Mutating an antibody Fv against a Halieaceae dehydrogenase

A tryptophan is the most distinctive residue in this site on a Halieaceae dehydrogenase, a mostly helical surface that mixes hydrophobic side chains with many acidic ones. The binder is an antibody Fv. Every structure here, and every gain or loss in affinity, is a computational estimate rather than a measurement.

Target sequence: MNDQQYLQYCMQQWQTFADTFVQRTRSLDDQEPLRQLALACQAAGSDSASLYQEGPQLISRLFTLFPEFAPTVPRELLWFLGGECLHYMAEEEVLVYQQLDEARGEAAERGEVIDFEAARARLLK

Starting Fv: VH: QVQLVQSGAEVKKPGASVKVSCKASGYTLTTTESNWVRQAPRQGLEWMGMIKPLIGFTRYAQKFKDRVTMTRDTSTSTVYMELSSLRSEDTAVYYCARRVYSDSGTLKDYWGQGTLVTVSS VL: DIVMTQTPLSLSVTPGQPASISCRSSESRVGDFFFPPIYWYLHKPGQPPQLLIYLDSNRASGVPDRFSGSGSGTDFTLKISRVEAEDVGVYYCMQRLQGLPTFGGGTKVEIK

Structure prediction before any mutation:
Amino acid sequence: MNDQQYLQYCMQQWQTFADTFVQRTRSLDDQEPLRQLALACQAAGSDSASLYQEGPQLISRLFTLFPEFAPTVPRELLWFLGGECLHYMAEEEVLVYQQLDEARGEAAERGEVIDFEAARARLLK
Amino acid sequence: QVQLVQSGAEVKKPGASVKVSCKASGYTLTTTESNWVRQAPRQGLEWMGMIKPLIGFTRYAQKFKDRVTMTRDTSTSTVYMELSSLRSEDTAVYYCARRVYSDSGTLKDYWGQGTLVTVSS
Amino acid sequence: DIVMTQTPLSLSVTPGQPASISCRSSESRVGDFFFPPIYWYLHKPGQPPQLLIYLDSNRASGVPDRFSGSGSGTDFTLKISRVEAEDVGVYYCMQRLQGLPTFGGGTKVEIK
């Protein structure tokens, strides 16, 4: 998976997360803080610059104010966004995602394809 | 071994621009941020901005927003910081930095050696 | 911009004695995190800055256990249990809320 493919993969993961979040909060009034957070997450997924700009703050609000929704965030998105998002990961977990990202990039430079999901599962066991 | 090597010292006149490079070796990630920090003589550390090489996403400190441009060349693992409209108060040592997790899982900062930029009339 | 106010501005310490450096944030949201996004650096002359503490209380790789960080709300502290000659330099706190880091003004630590 080269850099452009990895970017598209992460964007898709975020969009799926955000769409699910919006769907799960659909019964809440639009003024409810949780509903507003879901809609903001969906809006941030419109392009990669928006996601980098807004994503870390949205994740921070989710983990701080609504921690019961923390497990719904794909872990690779915390690595992808980086910065303050990394402190919601155990140090061992951050190392695993760093290694996975290095492996995908090196394989892409050689024109090789890795089984990203299998590699992640082996490193996280 | 991760190493960040910066371009050499520069002497500039007021109103000129300077472009400092920072080449990483032993480290090829494009998803992690690279930060730029400076220190003027007898002053504190000052964050200037960051770049995420993957898409060239940048974020700048408000103070530098109109004069700084950060760019990258992912094929050479190099990031650049360009500061325009130089003034004497821009005389400083400029550092690039990255955070990487060690094999023991603890955070380790990697910093370039620093680049002295002297702005004199 | 979030202002980080360090005290004292300088500190002269007898070798083997403890030292304590305070840092106060103008922004209360730093305390909303499980691990506040507060970092401590040591800057020795002629060297790049060195990370000592990350996320308020975690020691960076290779940092001796005489260094510790703590804090809550807007108030954060770096402690050195026994100051050694190699600890001389300028200490900076830094916050990273919303990916817009700002450093404190620095605290110079000297051996008396």
């Amino acid at each position: 998976m080269n850099d452009q493919q990895y970017l598209q993969y992460c964007m898709q993961q975020w969009q799926t997360f955000a769409d699910t979040f919006v769907q799960r909060t659909r019964s809440l009034d639009d003024q409810e803080p949780l509903r507003q957070l879901a809609l903001a997450c969906q809006a941030a997924g419109s392009d990669s610059a928006s996601l980098y700009q807004e994503g870390p703050q949205l994740i921070s609000r989710l983990f701080t104010l609504f921690p019961e929704f923390a497990p719904t965030v794909p872990r690779e998105l915390l690595w992808f966004l980086g910065g303050e998002c990394l402190h919601y990961m155990a140090e061992e977990e951050v190392l695993v995602y760093q290694q996975l990202d290095e492996a995908r990039g090196e394989a892409a430079e050689r024109g090789e394809v890795i089984d990203f999901e299998a590699a992640r599962a082996r490193l996280l066991k | 071994q991760v190493q960040l090597v910066q371009s050499g010292a520069e002497v500039k006149k007021p109103g000129a621009s300077v472009k400092v490079s920072c080449k990483a070796s032993g480290y090829t990630l494009t998803t992690t941020e690279s930060n730029w920090v400076r220190q003027a003589p007898r002053q504190g550390l000052e964050w200037m901005g960051m770049i995420k090489p993957l898409i060239g996403f940048t974020r700048y400190a408000q103070k530098f927003k109109d004069r700084v441009t950060m760019t990258r060349d992912t094929s050479t693992s190099t990031v650049y910081m360009e500061l325009s409209s130089l003034r004497s108060e821009d005389t400083a040592v400029y550092y690039c930095a990255r955070r990487v997790y060690s094999d023991s899982g603890t955070l380790k900062d990697y910093w370039g050696q620093g680049t002295l930029v002297t702005v004199s009339s | 911009d979030i202002v980080m106010t360090q005290t004292p501005l300088s500190l002269s310490v007898t070798p083997g004695q403890p030292a304590s450096i305070s840092c106060r944030s103008s922004e209360s949201r730093v305390g909303d995190f499980f691990f506040p996004p507060i970092y401590w650096y040591l800057h020795k002359p002629g060297q790049p800055p060195q990370l000592l503490i990350y996320l308020d209380s975690n020691r960076a790789s290779g940092v001796p256990d005489r260094f510790s960080g703590s804090g809550s709300g807007t108030d954060f502290t770096l402690k050195i249990s026994r100051v050694e000659a190699e600890d001389v330099g300028v200490y900076y706190c830094m916050q990273r809320l919303q990916g817009l880091p700002t450093f404190g003004g620095g605290t110079k630590v000297e051996i008396k």

Numbering runs sequentially along each chain, without an antibody scheme. At the start, heavy L29 and T32 rest against that tryptophan, target W79. CDR-H2 covers the area around target Y52, heavy Y101 reaches target V94 and Q98, and the light chain meets target Q57, S60, E84 and H87. Each round mutates the running best, and only improvements carry forward.

In round 1, introducing heavy K52H and light P37Q decreases predicted affinity. Heavy K52, in CDR-H2, lies against target Y52 and hydrogen bonds to the backbone of target L81, while light P37, in CDR-L1, has no stable contact. The shorter histidine may not reach that backbone, but the variant cannot be placed reliably, and this round doesn't separate the two mutations.

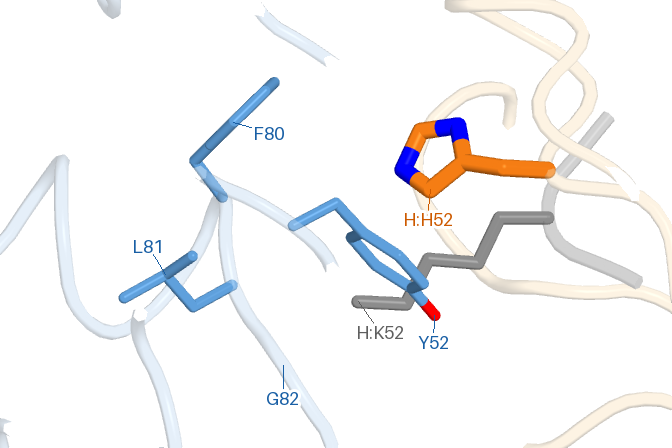
Heavy K52H near target Y52, F80 and L81, with the old side chain gray, the new one orange and target residues blue. Dashes in these pictures mark polar contacts in a single prediction; a bond that most other predictions lack is treated as absent in the text.

In round 2, the light V30L and R96D variant is predicted to perform better than the running best. Light 30, in CDR-L1, makes no lasting contact either way. Light R96, in CDR-L3, gives up a salt bridge with target E84, and the aspartate finds no partner. These contacts don't explain the gain. Both mutations carry forward.

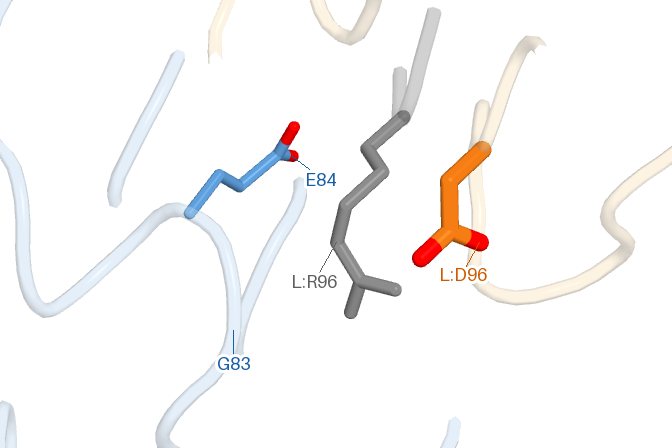
Light R96D beside target G83 and E84.

Here's what heavy K52H with light G31S does in round 3: it sharply lowers predicted affinity. Light G31, in CDR-L1, has no regular contact to lose, though serine could restrict the loop's shape. The lysine that bonds to target L81 is removed again, and no reliable binding arrangement emerges.

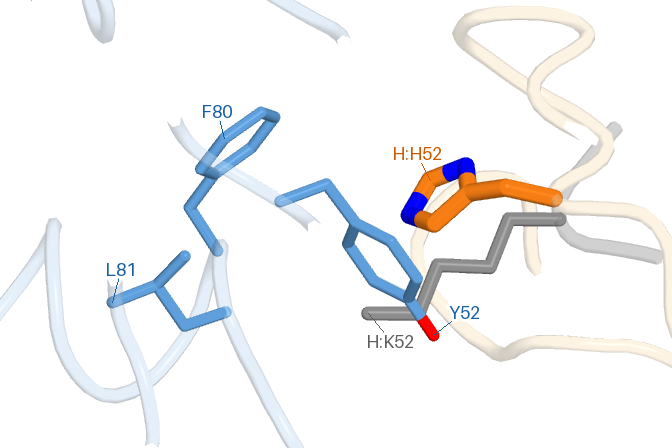
Heavy K52H with target Y52, F80 and L81.

Round 4 introduces heavy K52H and S102L, and computed affinity falls steeply. Heavy S102, in CDR-H3, only grazes target L95, and the variant's placement is too uncertain to say what leucine does there. K52H has now lost with three different partners, which makes the missing lysine the likely cause.

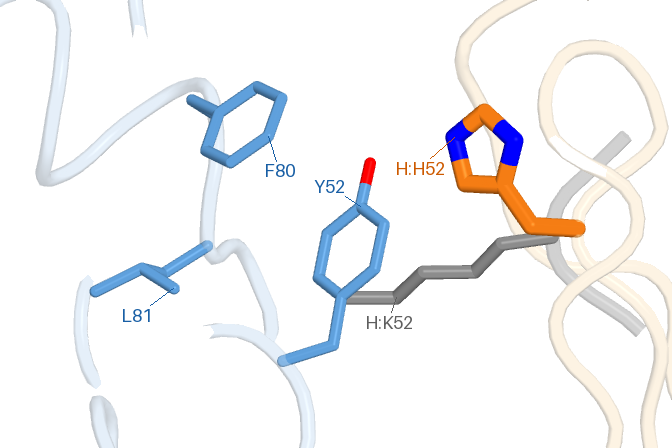
Heavy K52H near target Y52, F80 and L81, with the variant overlaid on the earlier pose.

The round 5 variant, heavy T30K with K52F, performs worse than the running best in the prediction. Heavy T30, in CDR-H1, touches and hydrogen bonds to target D3; lysine keeps no stable contact despite its complementary charge. The Fv sits differently, with heavy F52 against target R61. A phenylalanine side chain cannot donate the bond to target L81, so losing these polar anchors may explain the shift.

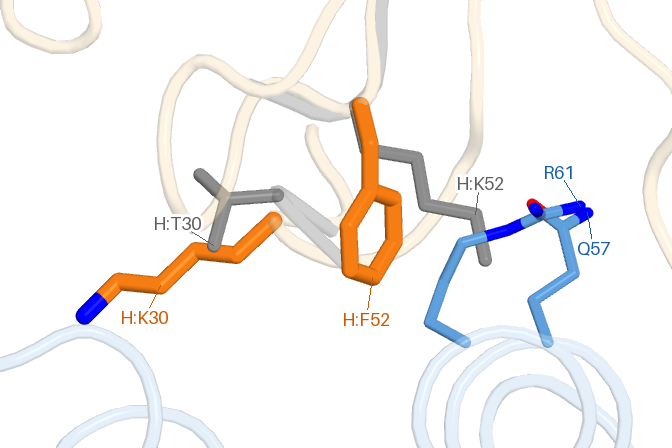
Heavy K52F and T30K with target Q57 and R61, the old binder overlaid on the new pose.

Round 6 pairs heavy S102L with D103K, which lowers modelled affinity. Both CDR-H3 positions just brush target L95 before and after, so leucine adds no real packing. The contact changes are in CDR-H1: heavy T30 picks up target D101, but heavy L29 loses target W79, D101 and E102. Unseating that leucine plausibly accounts for the drop.

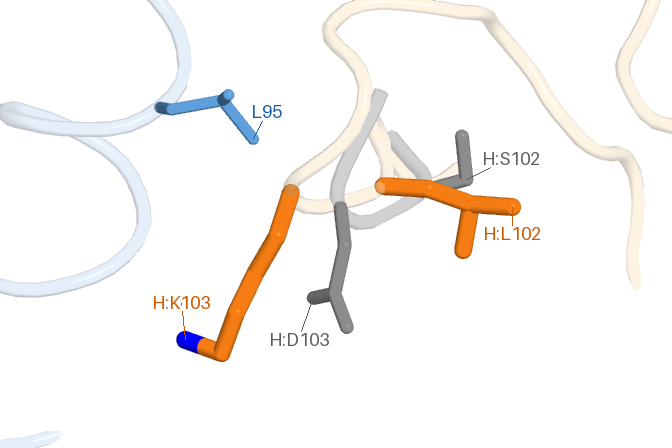
Heavy S102L and D103K beside target L95.

Introducing heavy D103K and G105K in round 7 decreases expected affinity. Heavy 103 loses its faint touch on target L95. Heavy G105, also in CDR-H3, skims target E91 and L95, and its lysine replacement settles against L95. Meanwhile heavy L29 again loses target W79, D101 and E102, suggesting that CDR-H3 changes can disturb the neighbouring loop.

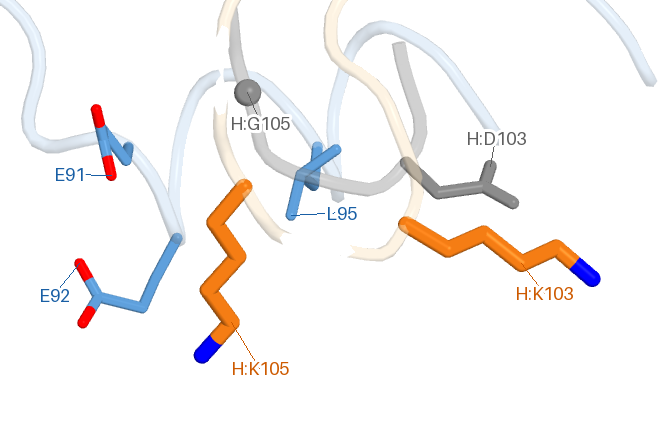
Heavy G105K and D103K near target E91, E92 and L95.

In round 8, the variant with heavy G105K alone is predicted to perform far worse than the running best. Lysine might seem a good match for nearby target E91, yet the complex can no longer be modelled with confidence. Glycine's small size or backbone freedom may matter more here than charge pairing.

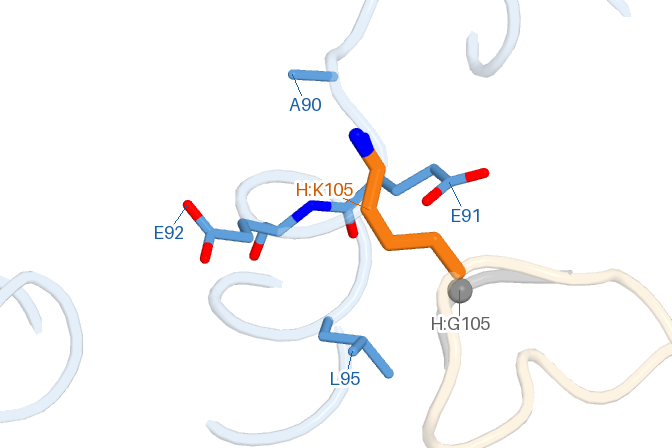
Heavy G105K near target E91, E92 and L95, with the variant overlaid on the earlier pose.

Here's what heavy F57Y does in round 9: it lowers computed affinity. Either ring at this CDR-H2 position lies against target A49, Y52 and Q53, and the added hydroxyl gains no hydrogen bond. Elsewhere, heavy L29 loses target W79. That loss, or the cost of partly burying a polar group, could be responsible.

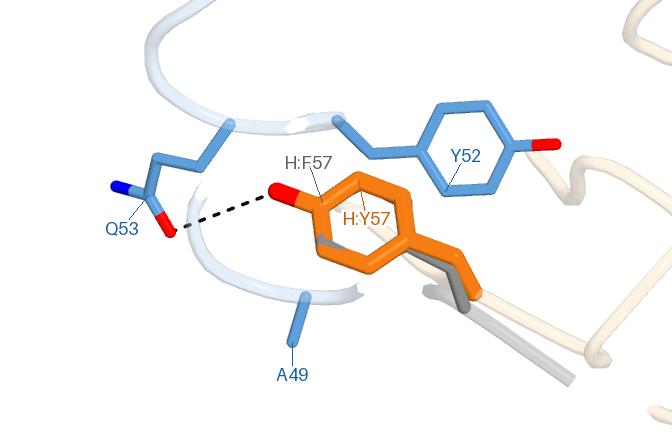
Heavy F57Y against target A49, Y52 and Q53.

In round 10, introducing heavy T28Q and S104A increases predicted affinity. Heavy T28, in CDR-H1, skims target E102, E106 and E109, and heavy S104, in CDR-H3, skims target E91 and L95. Neither replacement holds a contact, but heavy Y101 now leans on target E91 and light P37 on target H87. The benefit looks indirect, perhaps from the loops settling differently, and can't be assigned to either mutation. Both are kept.

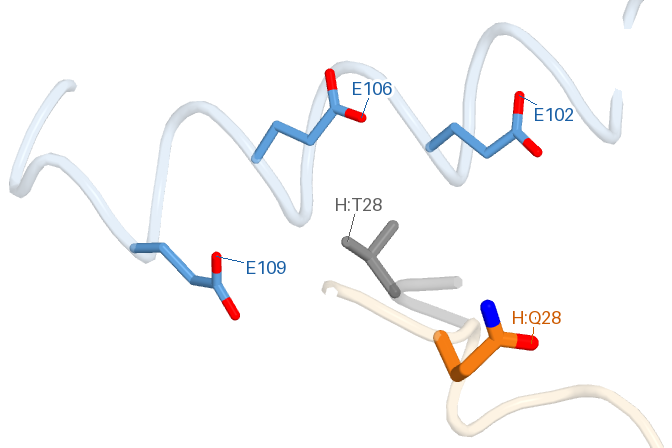
Heavy T28Q near target E102, E106 and E109.

Round 11 tries heavy G105K on this updated background, and the variant is modelled as far worse than the running best. The glycine still sits just within reach of target E91 and L95, and lysine again leaves the Fv without a dependable placement. That strengthens the case that this spot needs a compact or flexible residue.

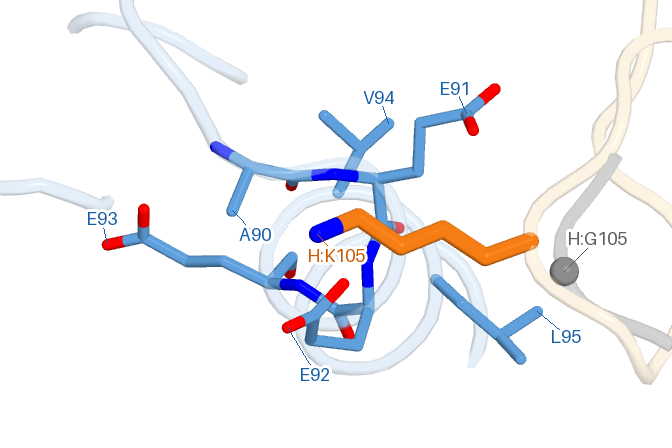
Heavy G105K along target A90 to L95, with the variant overlaid on the earlier pose.

Round 12 revisits heavy K52H with S102L, and the pair greatly lowers predicted affinity. As in round 4, it removes the lysine that engages target Y52 and L81 and the serine near target L95, and no trustworthy new contacts can be read. The round 10 mutations don't rescue it.

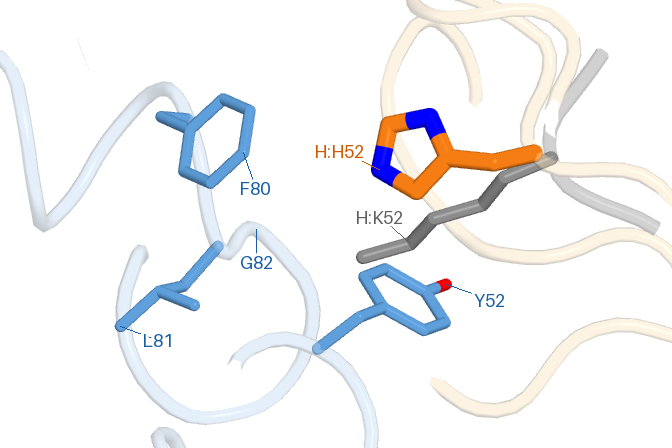
Heavy K52H beside target Y52, F80, L81 and G82.

Introducing light P37Q alone in round 13 increases computed affinity. The proline's contact with target H87 goes, and glutamine has no stable partner in this model. However, light F33 gains packing against target T64, and the backbone of light Q98 hydrogen bonds to target E84. Removing a rigid proline may let the light loops fit better. The mutation carries forward, and it points to heavy K52H as the problem in round 1, although the background differs.

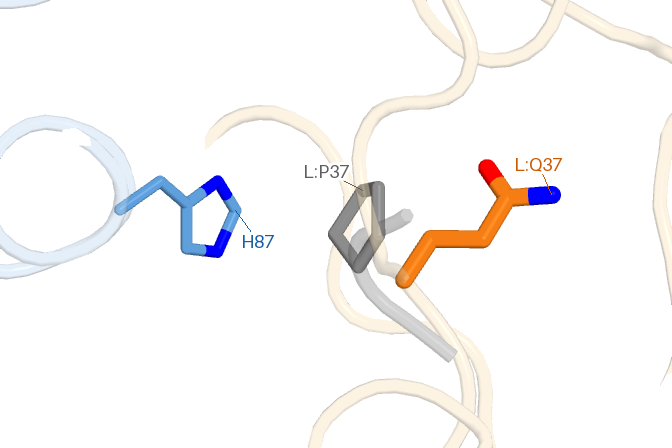
Light P37Q next to target H87.

In round 14, the heavy T30S and D103K variant is expected to perform worse than the running best. Serine keeps the hydrogen bond to target D3 but loses threonine's packing there. Heavy 103 goes from grazing target L95 and Q99 to grazing only L95. Heavy Y27 trades target E109 for E102, heavy T31 gains packing on target D101, and the light G99 backbone bonds to target E84. Threonine's missing methyl may outweigh those gains, but its effect isn't isolated.

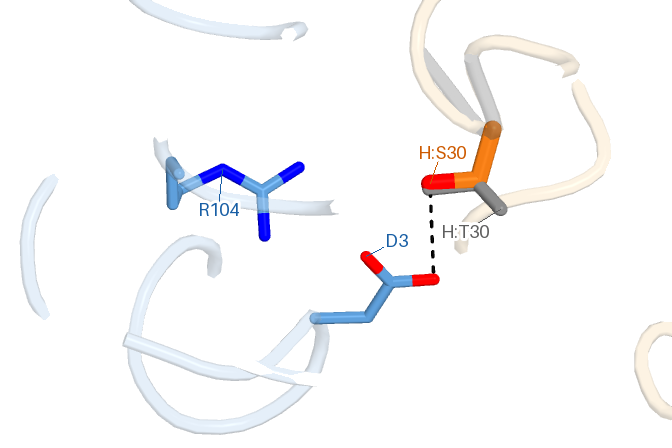
Heavy T30S with target D3 and R104.

Here's what heavy D103K with light P101S does in round 15: it raises predicted affinity. Heavy 103 again loses its slight touch on target Q99 and keeps the one on L95. Light 101, in CDR-L3, has no lasting contact as either residue, and light L55 loses target H87. The contacts offer no explanation. Both mutations are kept, and since D103K also appears in three losing pairs, its partners or the background may decide the result.

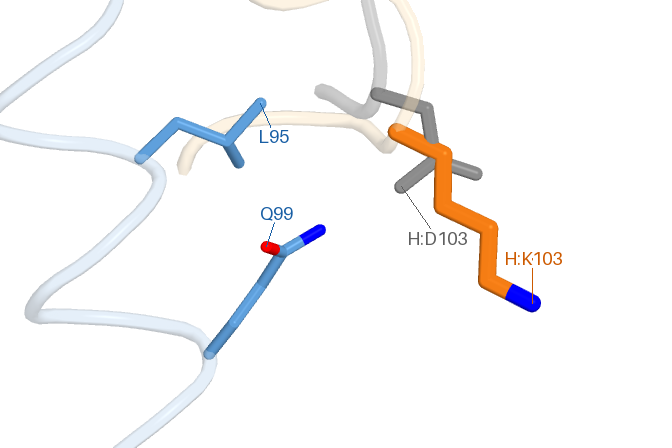
Heavy D103K near target L95 and Q99.

The round 15 design is the overall best, predicted to be far better than the start. It carries heavy T28Q, D103K and S104A, and light V30L, P37Q, R96D and P101S.

Final Fv: VH: QVQLVQSGAEVKKPGASVKVSCKASGYQLTTTESNWVRQAPRQGLEWMGMIKPLIGFTRYAQKFKDRVTMTRDTSTSTVYMELSSLRSEDTAVYYCARRVYSKAGTLKDYWGQGTLVTVSS VL: DIVMTQTPLSLSVTPGQPASISCRSSESRLGDFFFPQIYWYLHKPGQPPQLLIYLDSNRASGVPDRFSGSGSGTDFTLKISRVEAEDVGVYYCMQDLQGLSTFGGGTKVEIK

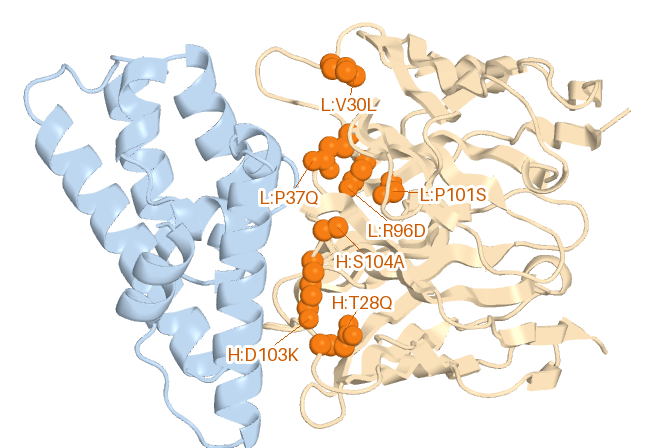
The final complex, with the target pale blue, the binder pale orange and side chains that differ from the start as orange spheres.

For this target, the predictions favor hydrophobic packing pinned by hydrogen bonds, mostly from the heavy chain. In CDR-H1, that means leucine at heavy 29 on target W79, threonines at heavy 30 and 31 bonding to target D3 and D101, and heavy Y27 along target G105, E106 and E109. In CDR-H2, it means a long donor, lysine, at heavy 52 for the target L81 backbone, with nonpolar heavy L54, I55 and F57 covering the patch around target L7, Y52 and F80. In CDR-H3, heavy Y101 engages target E91, V94 and Q98, with small residues at heavy 104 and 105.

On the light side, the favored design puts aromatics on the target: light F33 on R61, T64 and L65, light F35 on H87, and framework light Y54 on E91, with a hydrogen bond. In the final model, light Q37 also bonds to the target G83 backbone, and the light Q98 backbone to target E84. Many of the contact positions in both chains are never mutated, so their support is structural only.

The predictions disfavor histidine or phenylalanine at heavy 52, lysine at heavy 105, tyrosine at heavy 57, and changes that pull heavy L29 off target W79. They also give little reason to add lysines just because the surface is acidic. They favor keeping the heavy chain anchors intact and varying the loop residues around them.